# Shaping a minibinder against GreA

The target is the transcription elongation factor GreA from Bacteroidota: MTQEGYDKMVAQLRHMETIDRPAASAAIAEARDKGDLSENSEYDAAKEAQAMLEMKINKLKAAIAEAKIIDASKLSTDTVQILSTVEMRNVKNNMVMKYTIVSESEANLREGKISSTTPIAQGLLGKKVGDVVDVKIPQGVVSLEVLKITIE

The starting design is a 66-residue minibinder: SIEAKVRELLPYYTRPEYRREFLELVRDARREGAGESDEIIAKEIENKIIIAQAAGRAEAPPPHHQ

Modelled complex:
Amino acid sequence: MTQEGYDKMVAQLRHMETIDRPAASAAIAEARDKGDLSENSEYDAAKEAQAMLEMKINKLKAAIAEAKIIDASKLSTDTVQILSTVEMRNVKNNMVMKYTIVSESEANLREGKISSTTPIAQGLLGKKVGDVVDVKIPQGVVSLEVLKITIE
Amino acid sequence: SIEAKVRELLPYYTRPEYRREFLELVRDARREGAGESDEIIAKEIENKIIIAQAAGRAEAPPPHHQ
């Protein structure tokens, strides 16, 4: 996961904890003030919404913690992996290019970021320096030699 | 033959957002290659096109050829 994707998740969590959670509590209190709690459909709906919000908060917290583990653990340069920056050579035209493998939400070809779900990334994942990767494109097959693997 | 290569490959980018992205990539390659030979710029453009295709930005035309 990239810095931008991580920051977005943290911002979303902060919004849920500082805005949505107090609003859910206020909605319950407002529904309680309106009448008999035993058959108050607004109260029941507010309680369910609160429960769903808390579940979403917990899921997002878990995703944030897991993202840190991915970032820290191994980001070694032995093999191509997610968040690897790969310098490669087009075997046919001998030109060198550099791309970073990211999540689909973070993909941006103008910034040199390719999604891990794309054919090129799938061909590169797990490869080592010196490997030649053949990637299918509409016009045939392109061969890319892995020259360097870094983490930036 | 840069423009010929671009003209040949542009139809593979059928979605408007991918077509715009493709054209921006071509512009970026020309800007980055300022001061380079036309041959080097053409190879840079070719590589950007290949990467866009391999990243799912292009779809093969329907097999409609006779």

The site spans GreA's strands (N90, M95, M97, Y99, V142), helices (L109, R110, I120) and loops (N93, T118, P138, Q139). Binder helix 3 makes most of the starting contacts, helix 2 faces L109 and R110, and helix 1 reaches P138 and Q139. Throughout, residues numbered 90 or above belong to the target and lower numbers to the binder.

All structures and outcomes here are model predictions, untested by experiment. Each trial modifies the incumbent, the best design so far, and is compared with it.

## The helix 3 face

Let's talk about trial 1: I51R, Q53H and R57A. Together they are predicted to hurt binding severely. In the starting design, I51 rests on target M97 and Y99, Q53 on I137 and P138, and R57 on L109. The variant has no reliable docking position. Placing a charge against a hydrophobic patch is a plausible cause, though the other changes may contribute.

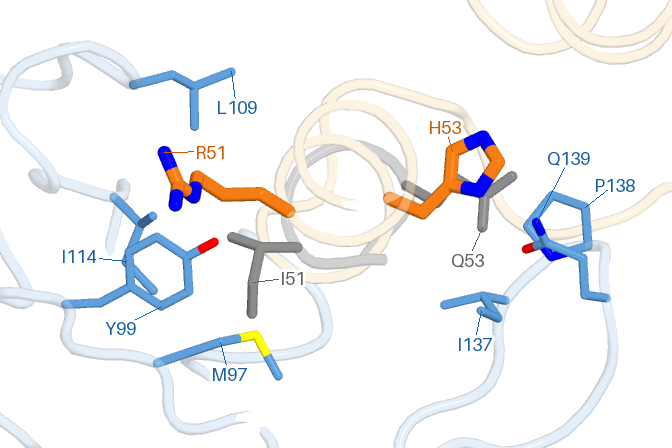
I51R and Q53H near target M97, Y99, I137 and P138, with old side chains gray, new ones orange and target residues blue. The close-ups each come from a single predicted structure, whose polar contacts are dashed; the discussion ignores those that don't recur across predictions.

In trial 2, the model says E44R with E46K greatly strengthens the interface, and this design becomes the incumbent. R44 only grazes target M95, where E44 sat firmly. K46 gives up the glutamate's hydrogen bond to N93 and lies near the like-charged K92. Binder P61 gains contact with P138, while Y12 loses P138 and A55 loses T118. These contacts do not explain the gain.

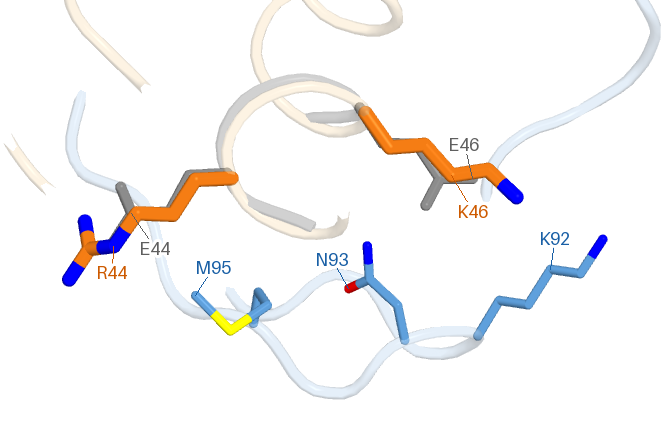
E46K and E44R beside target K92, N93 and M95.

Predicted affinity following K43L, A55G and A58Q, in trial 3, turns out far lower. L43 keeps the lysine's contacts with target N93 and M95, and Q58 settles against P138. However, G55 leaves L109, as do E21 and R57, and L25 parts from R110. Losing the methyl group at 55 may loosen this whole side of the interface.

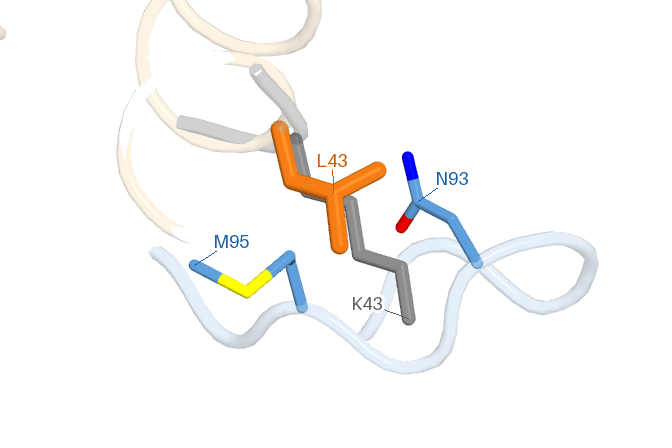
K43L beside target N93 and M95.

Consider trial 4, N47M with I51S. Relative to the incumbent, expected affinity is sharply lowered, and the model cannot place the binder with confidence. N47 hydrogen-bonds to target N90 and N93 and touches M97. Methionine cannot reproduce those bonds, and serine offers little of the surface with which I51 covers M97 and Y99. Either loss could be decisive.

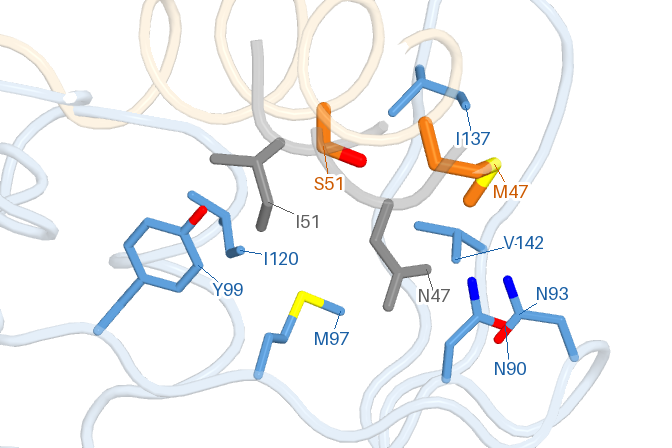
N47M and I51S laid onto the incumbent's pose, near target N90, N93, M97 and Y99.

## Helices 2 and 3 together

Trial 5 brings L25F and P61A, which are predicted to hurt binding badly. L25 normally nestles against target L109 and R110, and P61, in the binder's tail, meets P138. The variant's placement is uncertain. A rigid aromatic ring may fit poorly in the leucine's space, but removing the proline could also matter.

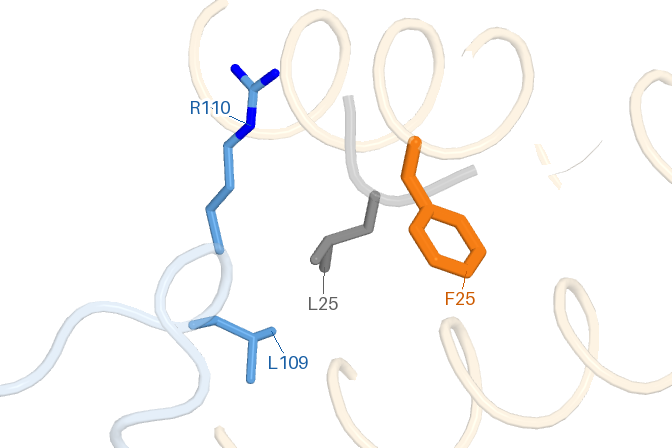
L25F beside target L109 and R110.

For trial 6, the model says E24R with A55L greatly weakens the interface, leaving no dependable complex. E24 forms a salt bridge with target R110, so arginine there would exchange attraction for repulsion. Leucine also adds bulk where the small A55 meets L109.

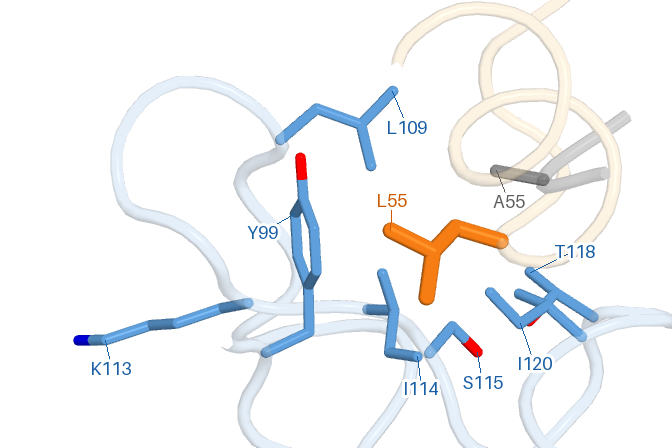
A55L laid onto the incumbent's pose, near target L109, I114, T118 and I120.

Computed affinity following K48E and I51N, in trial 7, turns out much lower, again without a trustworthy binding geometry. K48 only brushes target Y99, whereas I51 lies against both Y99 and M97. Arginine, serine and asparagine at 51 have now all accompanied this result, suggesting that the patch needs a hydrophobic partner, although none was tried alone.

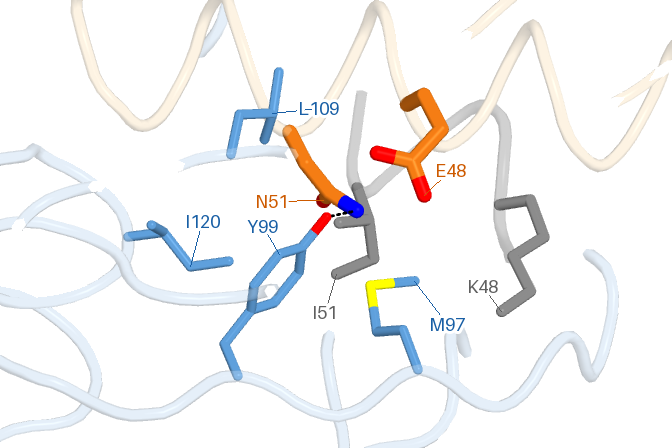
I51N and K48E near target M97 and Y99.

Consider E24K with Q53N, trial 8. Predicted affinity falls below the incumbent's. K24 still touches target R110, but like charges replace the salt bridge. The shorter N53 keeps I137 and trades its P138 contact for a hydrogen bond to Q139. Binder P61 also leaves P138, while A55 regains T118. The new contacts apparently do not repay the losses.

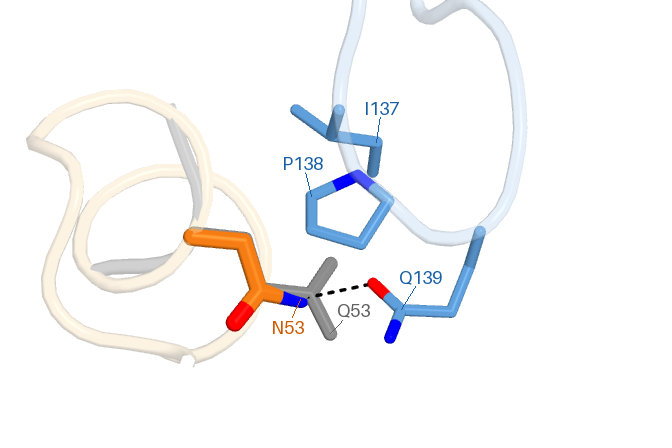
Q53N beside target I137, P138 and Q139.

Let's turn to trial 9, L25S with A60M. The pair is expected to hurt binding greatly. S25 loses target L109 and scarcely reaches R110. In the tail, M60 makes fuller contact with P138 than alanine did, but P61 loses it; A55 picks up T118. The likely cost is the missing hydrophobic bulk at 25.

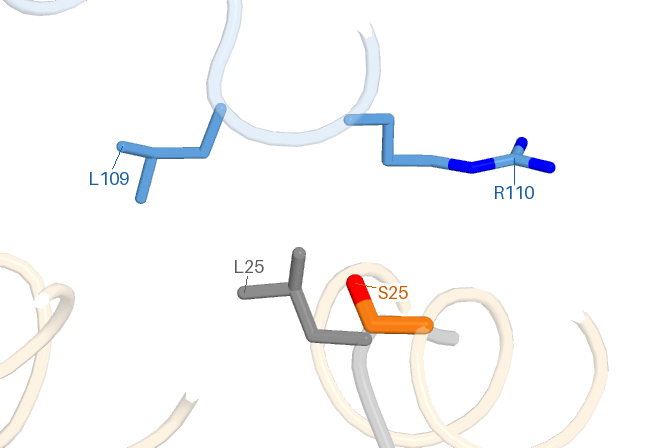
L25S beside target L109 and R110.

In trial 10, the model says I40N with Q53E weakens the interface. Locally, little moves: position 40 still skims target M95, and E53 keeps I137 and P138. Elsewhere, Y12 gains Q139, I50 gains I137 and A55 shifts from L109 to I114, while E21 loses L109 and L25 loses R110. This rearrangement, or a charge beside nonpolar residues at 53, may account for the decline.

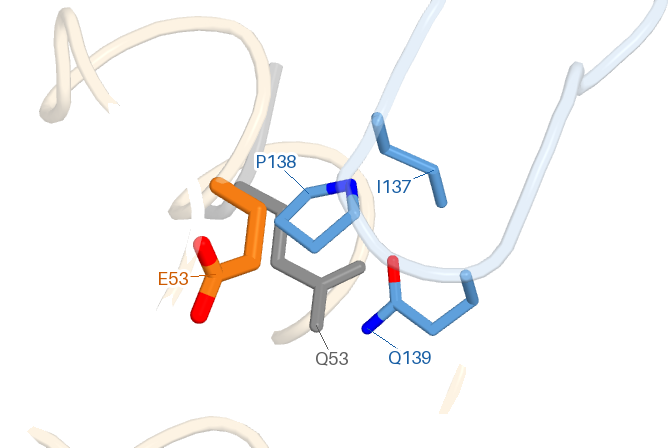
Q53E beside target I137, P138 and Q139.

Modelled affinity following E24Q and A55I, in trial 11, turns out far lower. Q24 stays against target R110 but cannot form a salt bridge. I55 extends beyond L109 to I114 and T118, yet R57 loses L109 and P61 loses P138. A larger side chain can add contacts of its own while apparently displacing its neighbours.

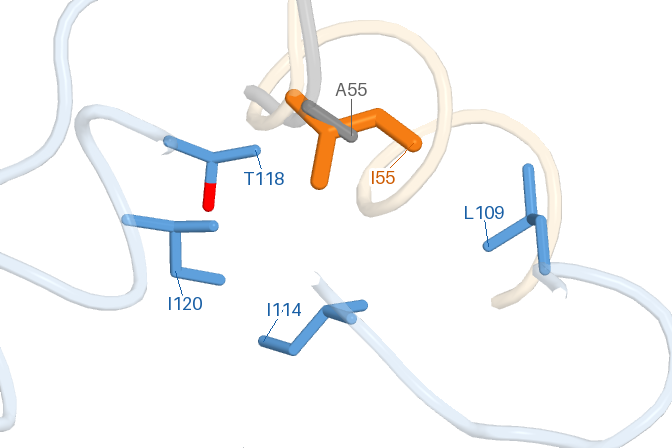
A55I among target L109, I114, T118 and I120.

Consider trial 12, L25M with N47D. Expected affinity is greatly lowered, and no convincing complex emerges. Both changes look conservative, but methionine lacks the branched shape that L25 presents to target L109 and R110. Aspartate adds a charge and removes the hydrogen-bond donor that N47 can offer N90 and N93.

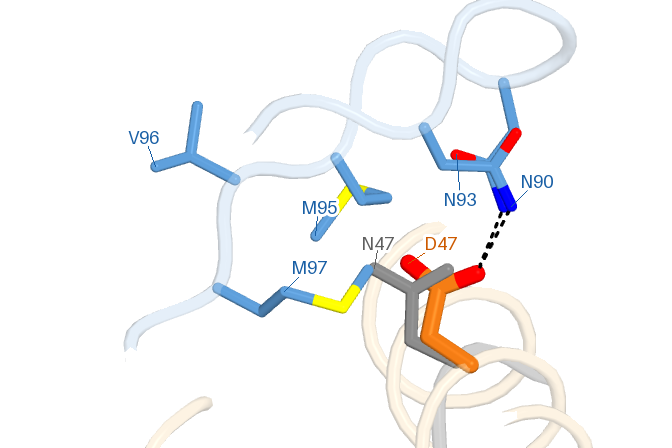
N47D near target N90, N93 and M97.

## The end of helix 3 and the interface rim

Trial 13 pairs A54T with A58K, and is predicted to hurt binding severely. T54 preserves the alanine's contact and backbone hydrogen bond with target I120 and also reaches V135. K58 loses the alanine's light touch on P138. Meanwhile, Q53 leaves I137, R57 leaves L109 and A55 swaps L109 for I114. With the backbones so close, a branched residue at 54 may push the helix out of position.

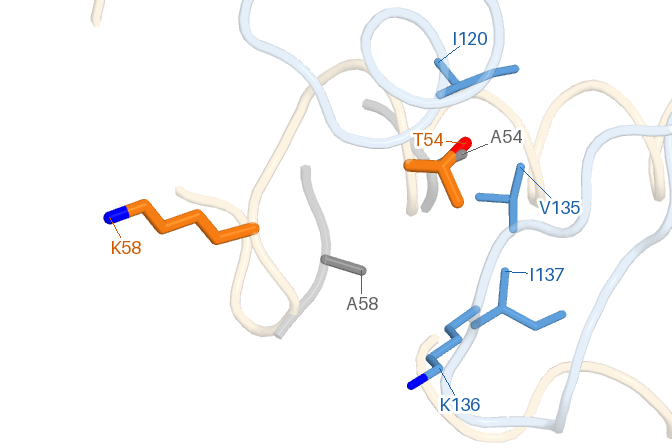
A54T and A58K near target I120, V135 and I137.

For trial 14, the model says K5N with E21Y weakens the interface drastically, and it finds no secure placement. K5, in helix 1, has no lasting target contact, while E21 lies against L109. Tyrosine may crowd that spot, although an effect of K5N on the binder's own fold is also possible.

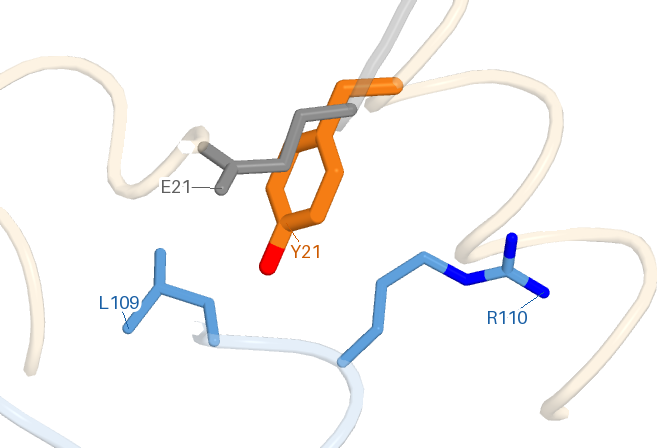
E21Y laid onto the incumbent's pose, beside target L109 and R110.

Predicted affinity following I50V and A55L, in trial 15, turns out lower. V50 retains the contact with target V142, and L55 adds I114 and T118 to L109. However, A54 loses its backbone hydrogen bond to I120, E21 loses L109 and P61 loses P138. As with isoleucine, bulk at 55 seems to disturb the surrounding fit.

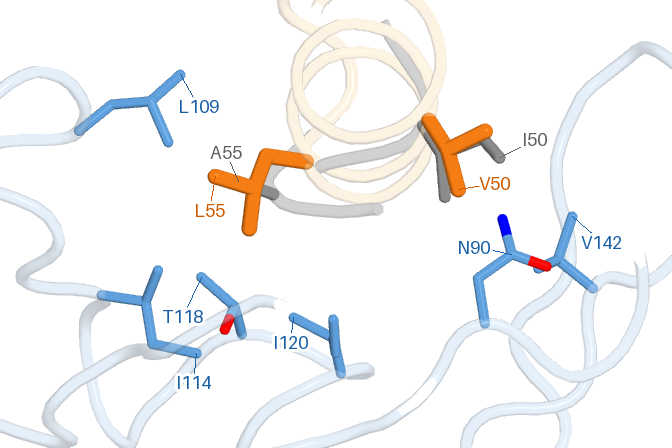
A55L and I50V near target L109, I114, T118 and V142.

Consider D28L, I50V and A54M, trial 16. Computed affinity is sharply lowered, with the binder's position unresolved. Leucine cannot keep the salt bridge from D28 to target R110, and methionine needs much more room than A54 beside I120. Valine trims the side chain facing V142, but it was compatible with docking in trial 15, making the other changes likelier causes.

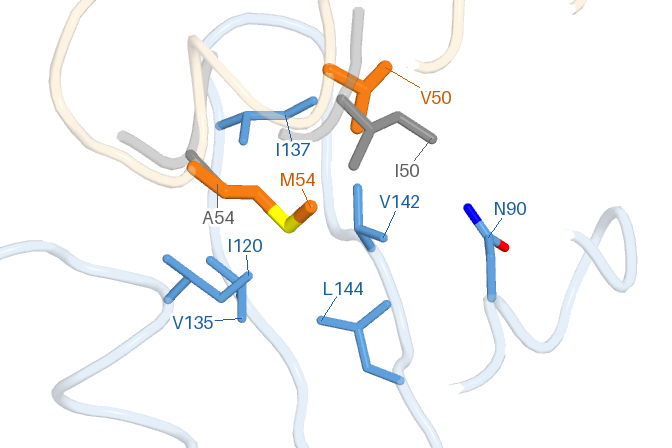
A54M and I50V near target I120, V135, I137 and V142.

Let's talk about trial 17, Y13F with A55S. The pair is predicted to help binding and is carried into a new incumbent. Neither tyrosine nor phenylalanine at 13 contacts the target consistently, and S55 rests on L109 as alanine did. Serine is probably small enough to preserve the fit, but the contacts reveal neither why the design improves nor which change is responsible.

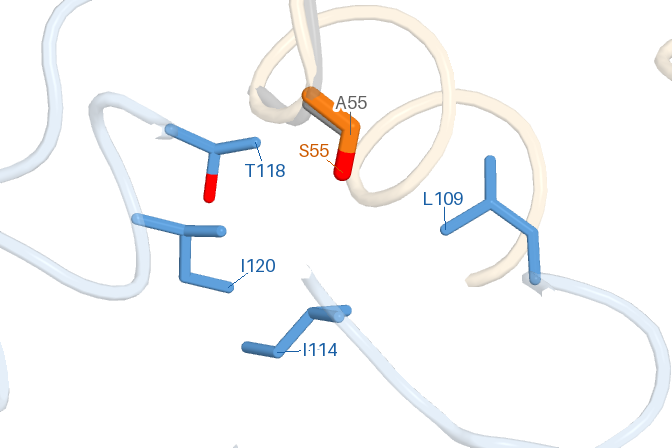
A55S among target L109, I114, T118 and I120.

In trial 18, the model says V6T, I49S and A60E strengthen the interface, and all three are kept. Position 6 stays clear of the target, S49 newly brushes Q139, and E60 touches P138 as lightly as alanine did. Y12 gains contacts with P138 and Q139, and K46 now hydrogen-bonds to Q139. The benefit may therefore be indirect, through a better fit around this target loop.

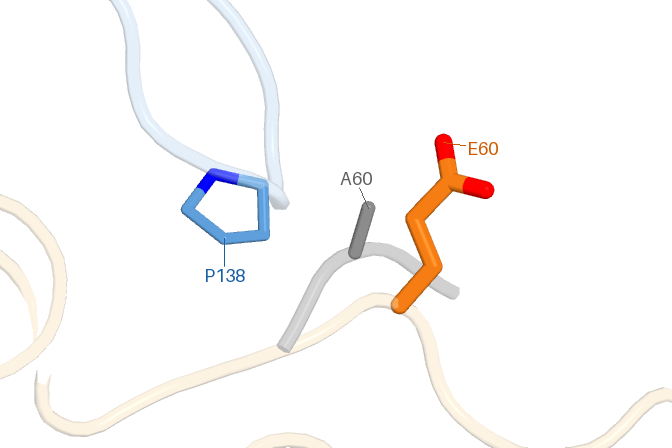
A60E beside target P138.

## The resulting complex

The best design overall comes from trial 18: SIEAKTRELLPYFTRPEYRREFLELVRDARREGAGESDEIIAKRIKNKSIIAQASGRAEEPPPHHQ

It carries V6T, Y13F, E44R, E46K, I49S, A55S and A60E. It is predicted to bind far better than the starting design, and its interface is modelled with confidence.

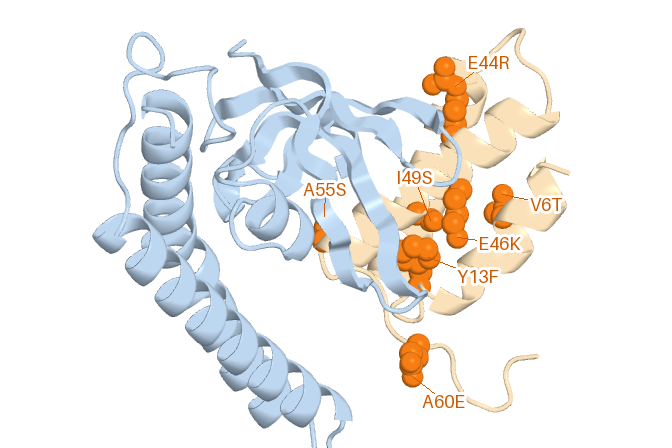
The whole final complex, with the target pale blue, the binder pale orange and side chains that differ from the start as orange spheres.

## What GreA wants from a binder

Every trial combines changes, so preferences at single positions are inferences. On helix 3, the predictions favor an amide at 47 for target N90 and N93, and branched hydrophobic residues at 51 for M97 and Y99 and at 50 for V142. They favor small residues at the helix's end: alanine at 54 against I120, and alanine or serine at 55 against L109, followed by R57.

On helix 2, they favor leucine at 25 against L109 and R110, with acidic residues at 24 and 28 to pair with R110. Around target I137 to Q139, the final model uses Y12 for packing, K46 for hydrogen bonding and Q53 for both.

The predictions argue against polar residues at 51, replacing N47 or L25, removing the negative charges facing R110, glycine at 55, and bulk at 54 or 55, even when that bulk adds contacts.